# An antibody against RecX, mutation by mutation

We start with an antibody Fv that sits across helices and loops of the Shewanella regulatory protein RecX. Every structure and binding verdict here comes from computation rather than experiment.

The target: MNHALASLARRDHSRNELKLKLLAKGHNALDIERVLDECEAKGYLNDSRYGASVVRSSVLKGHGAARARQAMIAKGLDKEVIQHNLEGCEVDWYAQARAKALKKFGATKPVDAKDRAKRIRYLAGQGFSFDEIAHALDFDPYDME

The starting design: VH: QVQLQESGPGLVKPSETLSLTCTVSGFSVSKGDWHWVRQAPGKGLEWLGVIDFEGNTNYNTPFTSRLTISVDTSKNQFSLKLSSVTAADTAVYYCANSVHRALLHWGQGTLVTVSS VL: EIVLTQSPDFQSVTPKEKVTITCRASQMAITILHWYQQKPDQSPKLLIKHATDLQSGIPSRFSGSGSGTDFTLTINSLEAEDAATYYCQQGRKHPWTFGQGTKLEIK

A model of the two together, with the target as the first chain:
Amino acid sequence: MNHALASLARRDHSRNELKLKLLAKGHNALDIERVLDECEAKGYLNDSRYGASVVRSSVLKGHGAARARQAMIAKGLDKEVIQHNLEGCEVDWYAQARAKALKKFGATKPVDAKDRAKRIRYLAGQGFSFDEIAHALDFDPYDME
Amino acid sequence: QVQLQESGPGLVKPSETLSLTCTVSGFSVSKGDWHWVRQAPGKGLEWLGVIDFEGNTNYNTPFTSRLTISVDTSKNQFSLKLSSVTAADTAVYYCANSVHRALLHWGQGTLVTVSS
Amino acid sequence: EIVLTQSPDFQSVTPKEKVTITCRASQMAITILHWYQQKPDQSPKLLIKHATDLQSGIPSRFSGSGSGTDFTLTINSLEAEDAATYYCQQGRKHPWTFGQGTKLEIK
């Protein structure tokens, strides 16, 4: 209990993140589960709240939804919590992609197809979908020659 | 350019199944999000549903028990089946695809009349 | 379900005047709100996507503004060819929904 409270006093955690910390310190698995249940009951742990903070952090980094999802997976959040947070967030991923493109490339249009492909690859690496990238770079993926 | 064209019977009897096909040209049907929208005579637009590039469907609430949207990749088509039709299903039916979550490319529309 | 309410339902307008059409969403649409023009016996045509983005080939007299729940389509100097029915549509949440439409006529 004392190590759990010390960790949570410094920052928020997912249930699984805190479980792994306590296992690494050599605590008994049954004692860990009991402590985690108590922390949840008292509101010191809340995976949905933590997921929302991970999404907010990803937005501040200029990341897209795919990277926000991977960040939540890395924090040990389960699939249902991740889906709920992404569906419920009020983030405009299309505007986010456009803002990221503007910051990286300026207001200039791609000079040729090679430059456009380079910009697509960069934005994909930031976690944006192709549709969001097409919006950010102002082209119609269904109207290709 | 991508182009969409609806086809199917213009007259369907009550209680039967309305069946329409949208032929996609200039783009692979397996790589897009494909929608059906209808408009009863003199009325507004009504979104019916979508099938996405992964094969997942979403249907408007009144239609969840009667509507099926499917893809035939060999013919580069997607289709609509609406079962147990009534006169209230008389409308112009449009196929469309979405770009940036907006309906950018539309078929010309086909009138389907539900009558004995 | 996100309900979209347009205002007005109908407007008769003199050429060269400014026209404003509003769309109010029952829930946050953020900026995933689009505007369509439909002329008689034609398919709808996308005018503006994401509240403000004018589509290629659409005259610059058309503009969109707003975010969240309140959105506006503006025609700054109406032309006779703009007589049509206008729809807003949200693409944030399934089911996607349209407003009831606004019919513009020329006086």
């Amino acid at each position: 209990m004392n190590h759990a409270l010390a960790s949570l006093a410094r920052r928020d955690h997912s249930r699984n993140e805190l479980k792994l910390k306590l296992l690494a310190k050599g605590h008994n698995a049954l004692d860990i589960e009991r402590v985690l249940d108590e922390c949840e009951a008292k509101g010191y742990l809340n995976d949905s709240r933590y997921g929302a903070s991970v999404v907010r952090s990803s937005v501040l980094k200029g990341h897209g939804a795919a990277r926000a999802r991977q960040a939540m997976i890395a924090k040990g959040l389960d699939k249902e919590v991740i889906q709920h947070n992404l569906e419920g967030c009020e983030v405009d991923w299309y505007a986010q992609a456009r803002a990221k493109a503007l910051k990286k490339f300026g207001a200039t249009k791609p000079v040729d197809a090679k430059d456009r492909a380079k910009r697509i690859r960069y934005l994909a690496g930031q976690g944006f979908s192709f549709d969001e990238i097409a919006h950010a770079l102002d082209f119609d993926p269904y109207d290709m020659e | 350019q991508v182009q969409l064209q609806e086809s199917g019977p213009g007259l369907v009897k009550p209680s039967e199944t309305l069946s329409l096909t949208c032929t996609v040209s200039g783009f692979s049907v397996s790589k897009g999000d494909w929608h059906w929208v209808r408009q009863a005579p003199g009325k507004g637009l009504e979104w019916l549903g979508v099938i996405d590039f992964e094969g997942n469907t979403n249907y408007n609430t009144p239609f969840t028990s009667r509507l099926t949207i499917s893809v035939d990749t060999s013919k580069n088509q997607f289709s609509l089946k609406l079962s147990s039709v009534t006169a209230a299903d008389t409308a112009v039916y449009y196929c469309a695809n979405s770009v940036h979550r907006a309906l950018l490319h539309w078929g010309q529309g086909t009138l389907v009349t539900v009558s004995s | 379900e996100i309900v979209l309410t347009q205002s007005p339902d109908f407007q008769s307008v003199t050429p060269k005047e400014k026209v404003t059409i509003t769309c109010r969403a029952s829930q946050m649409a953020i900026t995933i709100l689009h505007w369509y023009q439909q002329k008689p016996d034609q398919s709808p045509k996308l005018l503006i996507k994401h509240a403000t983005d004018l589509q290629s080939g659409i005259p610059s007299r058309f503009s969109g503004s707003g975010s969240g729940t309140d959105f506006t389509l503006t025609i700054n100097s109406l032309e006779a060819e703009d007589a049509a029915t206008y729809y807003c549509q949200q693409g944030r949440k399934h089911p996607w929904t349209f407003g009831q439409g606004t019919k513009l006529e020329i006086k």

HC and LC mark the antibody's heavy and light chains, each numbered sequentially; residues without a chain label belong to RecX.

HC Val2, Phe27, Trp34, Asn97 and Val99 gather around Tyr142 in a target loop, while HC His100 lies against helical Asp131, Ala134 and His135. The first LC loop meets Glu90 and Asp92, and LC Asp53 forms a salt bridge with Arg98.

## Round 1: LC arginine 92 to tyrosine

The thing to know about LC Tyr92 is that it is predicted to strengthen the interaction, so we keep it. The arginine hydrogen-bonds to the Cys89 backbone, whereas the tyrosine only grazes Glu90. HC Val99 picks up Asp140, but the contacts don't really explain the gain.

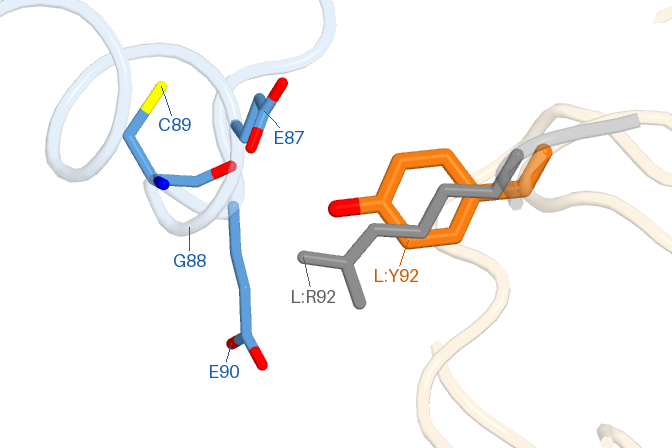
LC arginine 92 to tyrosine near Cys89 and Glu90, with the old side chain gray, the new orange and target residues blue. Each close-up shows one of several predicted models, with close polar atoms joined by dashes; some don't hold up in repeat predictions, and the text doesn't count them.

## Round 2: LC methionine 28 to histidine, isoleucine 32 to lysine, lysine 49 to tyrosine

Introducing these three mutations sharply decreases predicted affinity. LC Lys32 gains a salt bridge to Asp92, and LC Tyr49 removes a positive charge beside Arg98, both appealing on paper. But LC His28 lets go of Glu90, and HC His100 loses Ala134 and Phe139. We can't single out a culprit.

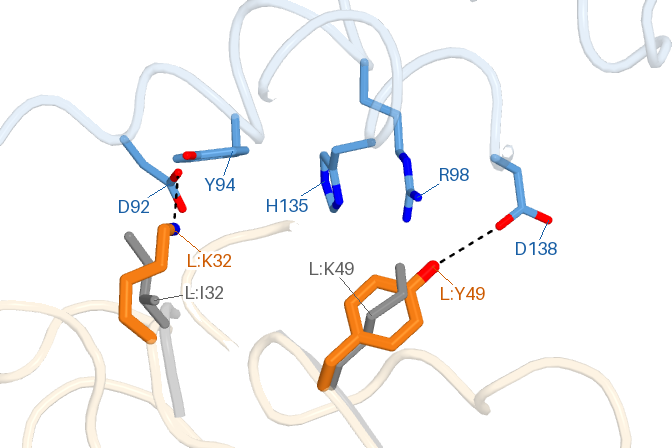
LC lysine 49 to tyrosine and isoleucine 32 to lysine, with Asp92, Tyr94 and Arg98.

## Round 3: HC phenylalanine 27 to leucine

The computed outcome for HC Leu27, compared with the best design so far, is a loss. Leucine still touches Tyr142, but HC Val2 loses that ring and HC Gln1 loses Asp143. The larger, flatter phenylalanine may hold this corner together.

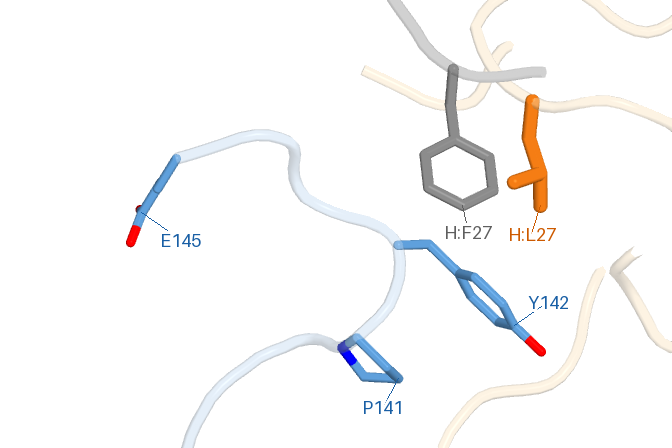
HC phenylalanine 27 to leucine, beside Pro141 and Tyr142.

## Round 4: HC asparagine 97 to arginine, LC tyrosine 92 to arginine

This double-arginine variant, set against the best design so far, is a weaker predicted binder. LC Arg92 recovers its bond to Cys89. HC Arg97 trades Tyr142 for a salt bridge with Asp140, and HC Val2 and Val99 also lose Tyr142. Perhaps the charge pair cannot repay that packing.

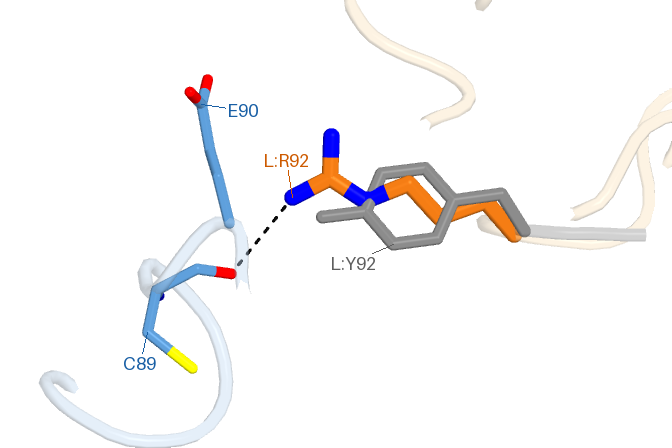
LC tyrosine 92 to arginine, beside Cys89 and Glu90.

## Round 5: HC histidine 100 to asparagine, LC isoleucine 30 to tyrosine

The complex with this variant is modelled as less tight than with the best design so far. HC Asn100 adds hydrogen bonds to Asp131, but gives up histidine's contact with Ala134 and its bonds to the His135 and Phe139 backbones. LC Tyr30 adds a bond to the Glu90 backbone. New hydrogen bonds, then, guarantee nothing.

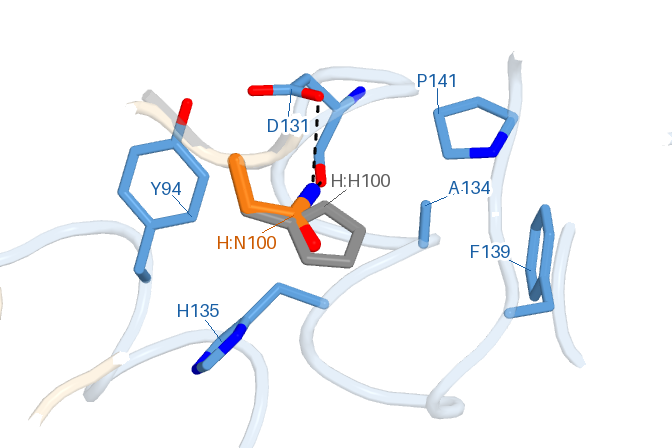
HC histidine 100 to asparagine, with Asp131, Ala134 and His135.

## Round 6: HC histidine 100 to isoleucine, LC isoleucine 30 to leucine

The thing to know about this pair is that it strengthens the modelled interaction, and both mutations go forward. HC Ile100 gives up histidine's side-chain hydrogen bonds and rests against Tyr94 and His135, keeping its backbone bond to Asp131. A nonpolar side chain plausibly suits those rings.

LC Leu30 still covers Glu90 and Asp92, while LC Lys49 exchanges its unfavorable neighbor Arg98 for a salt bridge with Asp138. Either mutation could be responsible.

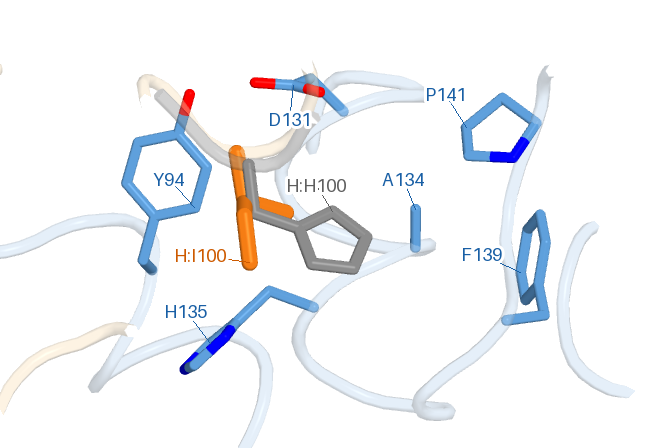
HC histidine 100 to isoleucine, with Tyr94, Asp131 and His135.

## Round 7: HC asparagine 97 to glutamine

Introducing HC Gln97 decreases predicted affinity. The amide is the same, just one carbon farther out, yet it now only brushes Tyr142. HC Val2, Asp33 and Trp34 lose their hold on that tyrosine too, suggesting a pocket with little spare room.

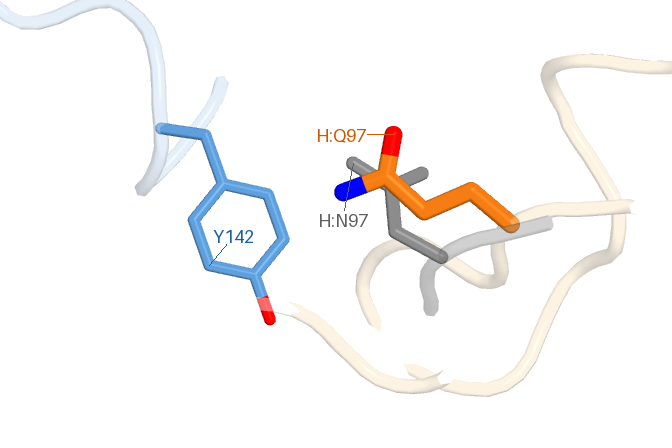
HC asparagine 97 to glutamine, beside Tyr142.

## Round 8: HC aspartate 33 to phenylalanine, serine 98 to leucine

The predicted outcome for this pair, against the best design so far, is a large loss. Both original residues bond to Tyr142 through their backbones. Bulkier side chains might distort that arrangement, but the variant can't be placed reliably, so its contacts are unknown.

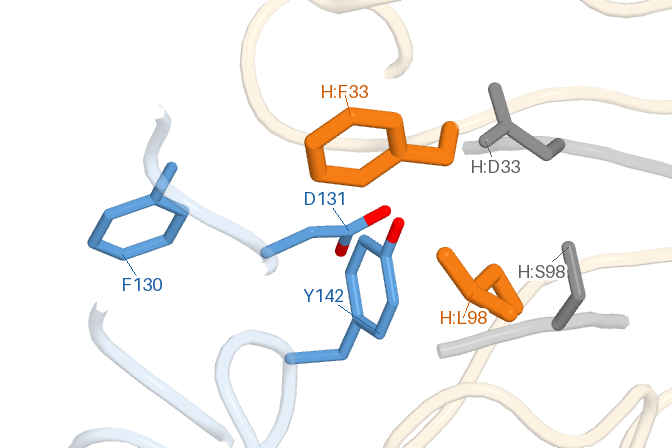
HC aspartate 33 to phenylalanine and serine 98 to leucine, with Asp131 and Tyr142.

## Round 9: HC glycine 32 to serine

The HC Ser32 variant is expected to bind more weakly than the best design so far. Glycine hardly meets Tyr142, while serine touches it and hydrogen-bonds to it. However, Tyr142 loses its bonds to the HC Asp33 and Ser98 backbones, and its packing against HC Trp34. The new bond seems to displace a better arrangement.

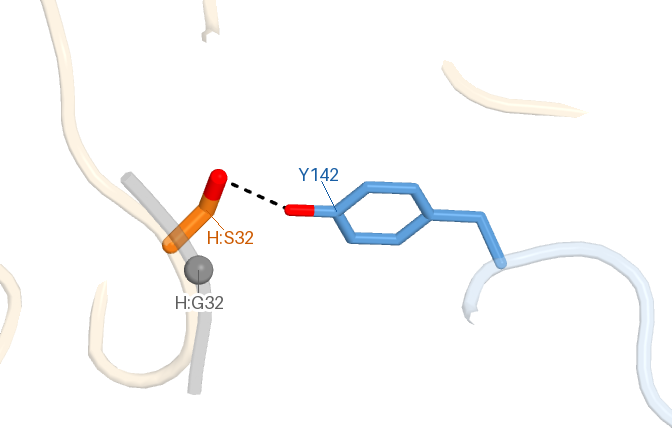
HC glycine 32 to serine, beside Tyr142.

## Round 10: HC phenylalanine 27 to methionine, asparagine 97 to glutamate, isoleucine 100 to tyrosine

This complex is predicted to be far looser than that of the best design so far. The mutations alter two supports for Tyr142 and the contact with Tyr94 and His135. Glutamate might be repelled by Asp140, but with no trustworthy placement, that remains a guess.

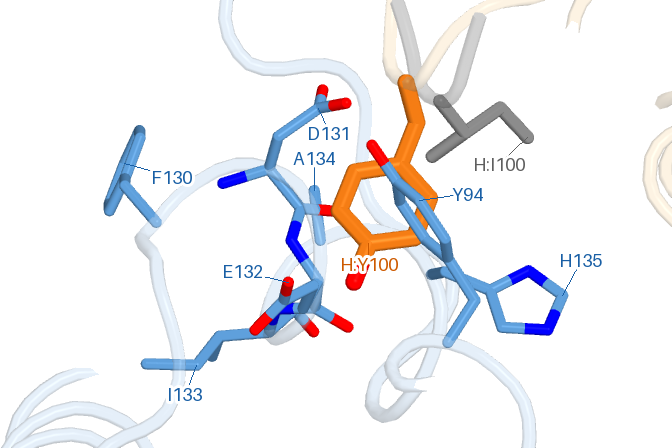
HC isoleucine 100 to tyrosine, laid onto the earlier design's pose, near Tyr94, Asp131 and His135.

## Round 11: HC asparagine 97 to arginine, isoleucine 100 to histidine

The thing to know about these two mutations is that they weaken the computed interaction. HC Arg97 again swaps Tyr142 for Asp140, and HC Val2, Asp33 and Trp34 lose Tyr142 as well. HC His100 regains its bonds to the target backbone but leaves Tyr94. Both sites may contribute.

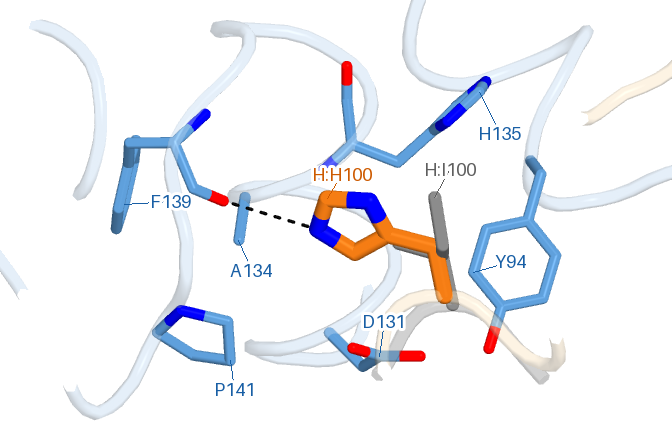
HC isoleucine 100 to histidine, with Tyr94, His135 and Phe139.

## Round 12: HC phenylalanine 27 to leucine

Introducing HC Leu27, now into the round 6 design, again lowers predicted affinity. Leucine keeps touching Tyr142, while HC Val2, Asp33 and Trp34 let go. Two backgrounds now suggest that phenylalanine supports its neighbors' contacts.

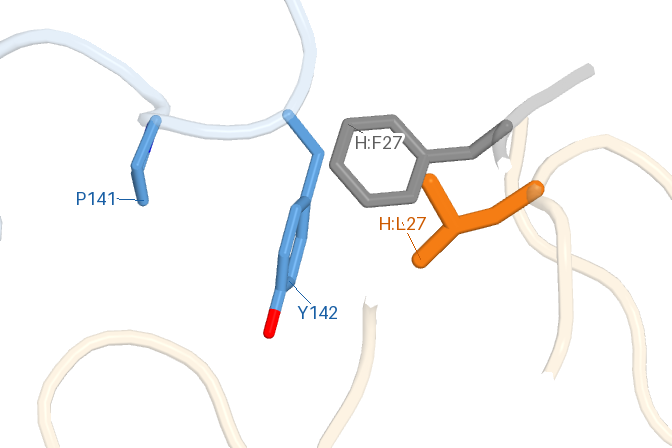
HC phenylalanine 27 to leucine, with Pro141 and Tyr142.

## Round 13: HC serine 98 to methionine, HC leucine 104 to histidine, LC lysine 93 to asparagine

The computed outcome for this trio, against the best design so far, is a heavy loss. Beforehand, HC Ser98 bonds to Tyr142, while HC Leu104 skims Asp140 and LC Lys93 skims Glu87. Afterward, no dependable pose emerges. As in round 8, enlarging HC Ser98 is a suspect, though never tested alone.

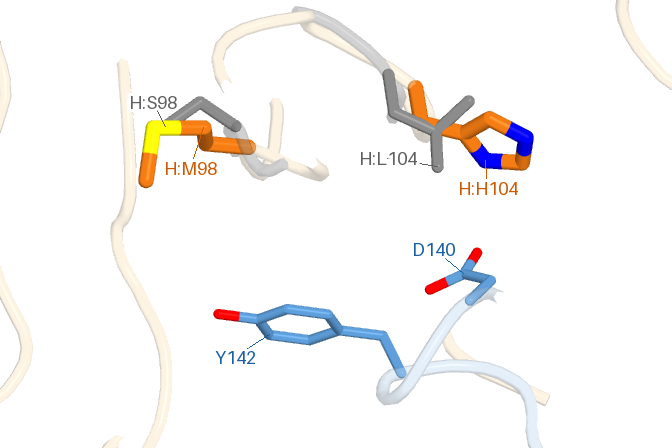
HC serine 98 to methionine and leucine 104 to histidine, with Asp140 and Tyr142.

## Round 14: HC aspartate 33 to isoleucine, HC valine 99 to tyrosine, LC methionine 28 to tyrosine

This variant, set against the best design so far, is a weaker binder in the model. HC Ile33 preserves the backbone bond to Tyr142, but HC Tyr99 exchanges that ring for Ala134, keeping Pro141. LC Tyr28 leans more fully on Glu90, and LC Thr31 loses its backbone bond to Asp92. We can't separate these effects.

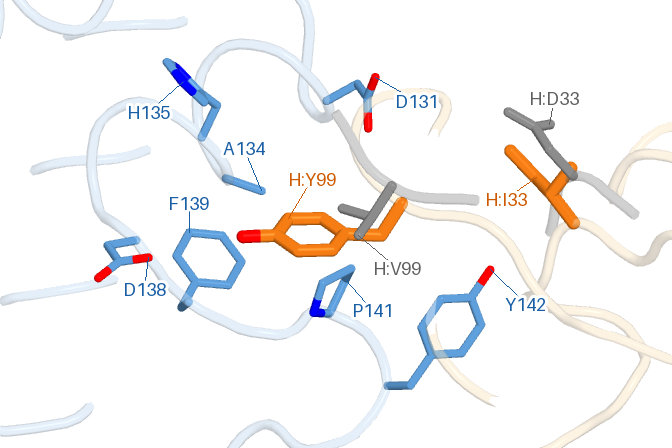
HC valine 99 to tyrosine and aspartate 33 to isoleucine, with Ala134, Pro141 and Tyr142.

## Round 15: HC arginine 101 to lysine, LC methionine 28 to glutamine, LC tyrosine 92 to arginine

This complex is predicted to be tighter than that of the best design so far, so all three mutations stay. HC Lys101 lies against Tyr94 as arginine does, LC Gln28 makes fuller contact with Glu90, and LC Arg92 restores the Cys89 bond. Polar and positive side chains may suit this acidic loop. Yet round 1 favors tyrosine at LC 92, so the credit belongs to the combination.

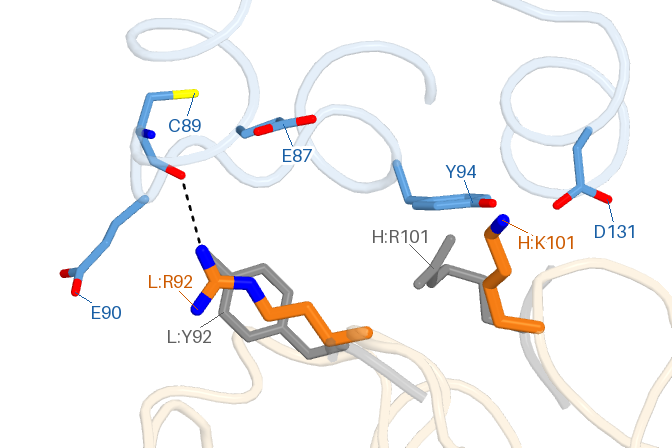
HC arginine 101 to lysine and LC tyrosine 92 to arginine, with Cys89, Glu90 and Tyr94.

## What RecX wants from a binder

The best design overall comes from round 15, and differs from the start at HC Ile100 and Lys101 and LC Gln28 and Leu30. Its predicted binding is far better, with moderate confidence in the modelled interface.

Its sequence: VH: QVQLQESGPGLVKPSETLSLTCTVSGFSVSKGDWHWVRQAPGKGLEWLGVIDFEGNTNYNTPFTSRLTISVDTSKNQFSLKLSSVTAADTAVYYCANSVIKALLHWGQGTLVTVSS VL: EIVLTQSPDFQSVTPKEKVTITCRASQQALTILHWYQQKPDQSPKLLIKHATDLQSGIPSRFSGSGSGTDFTLTINSLEAEDAATYYCQQGRKHPWTFGQGTKLEIK

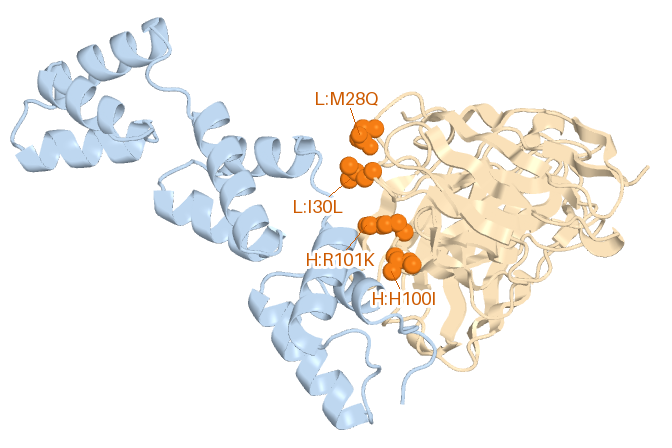
The final complex, with RecX pale blue, the antibody pale orange and side chains that differ from the start as orange spheres.

Above all, the predictions favor an undisturbed pocket for Tyr142: aromatic HC Phe27 and Trp34, compact HC Gly32, Asn97 and Ser98, and backbone hydrogen bonds from HC 33 and 98.

Elsewhere, on the evidence of combined mutations, they favor nonpolar HC Ile100 against Tyr94 and His135, long-chained HC Lys101 on Tyr94, and polar LC Gln28 with aliphatic LC Leu30 along the acidic loop. Charged LC Lys49 and Asp53 pair with Asp138 and Arg98.

They disfavor shrinking HC 27, lengthening HC 97, and buying a new hydrogen bond or salt bridge at the expense of the contacts around Tyr142.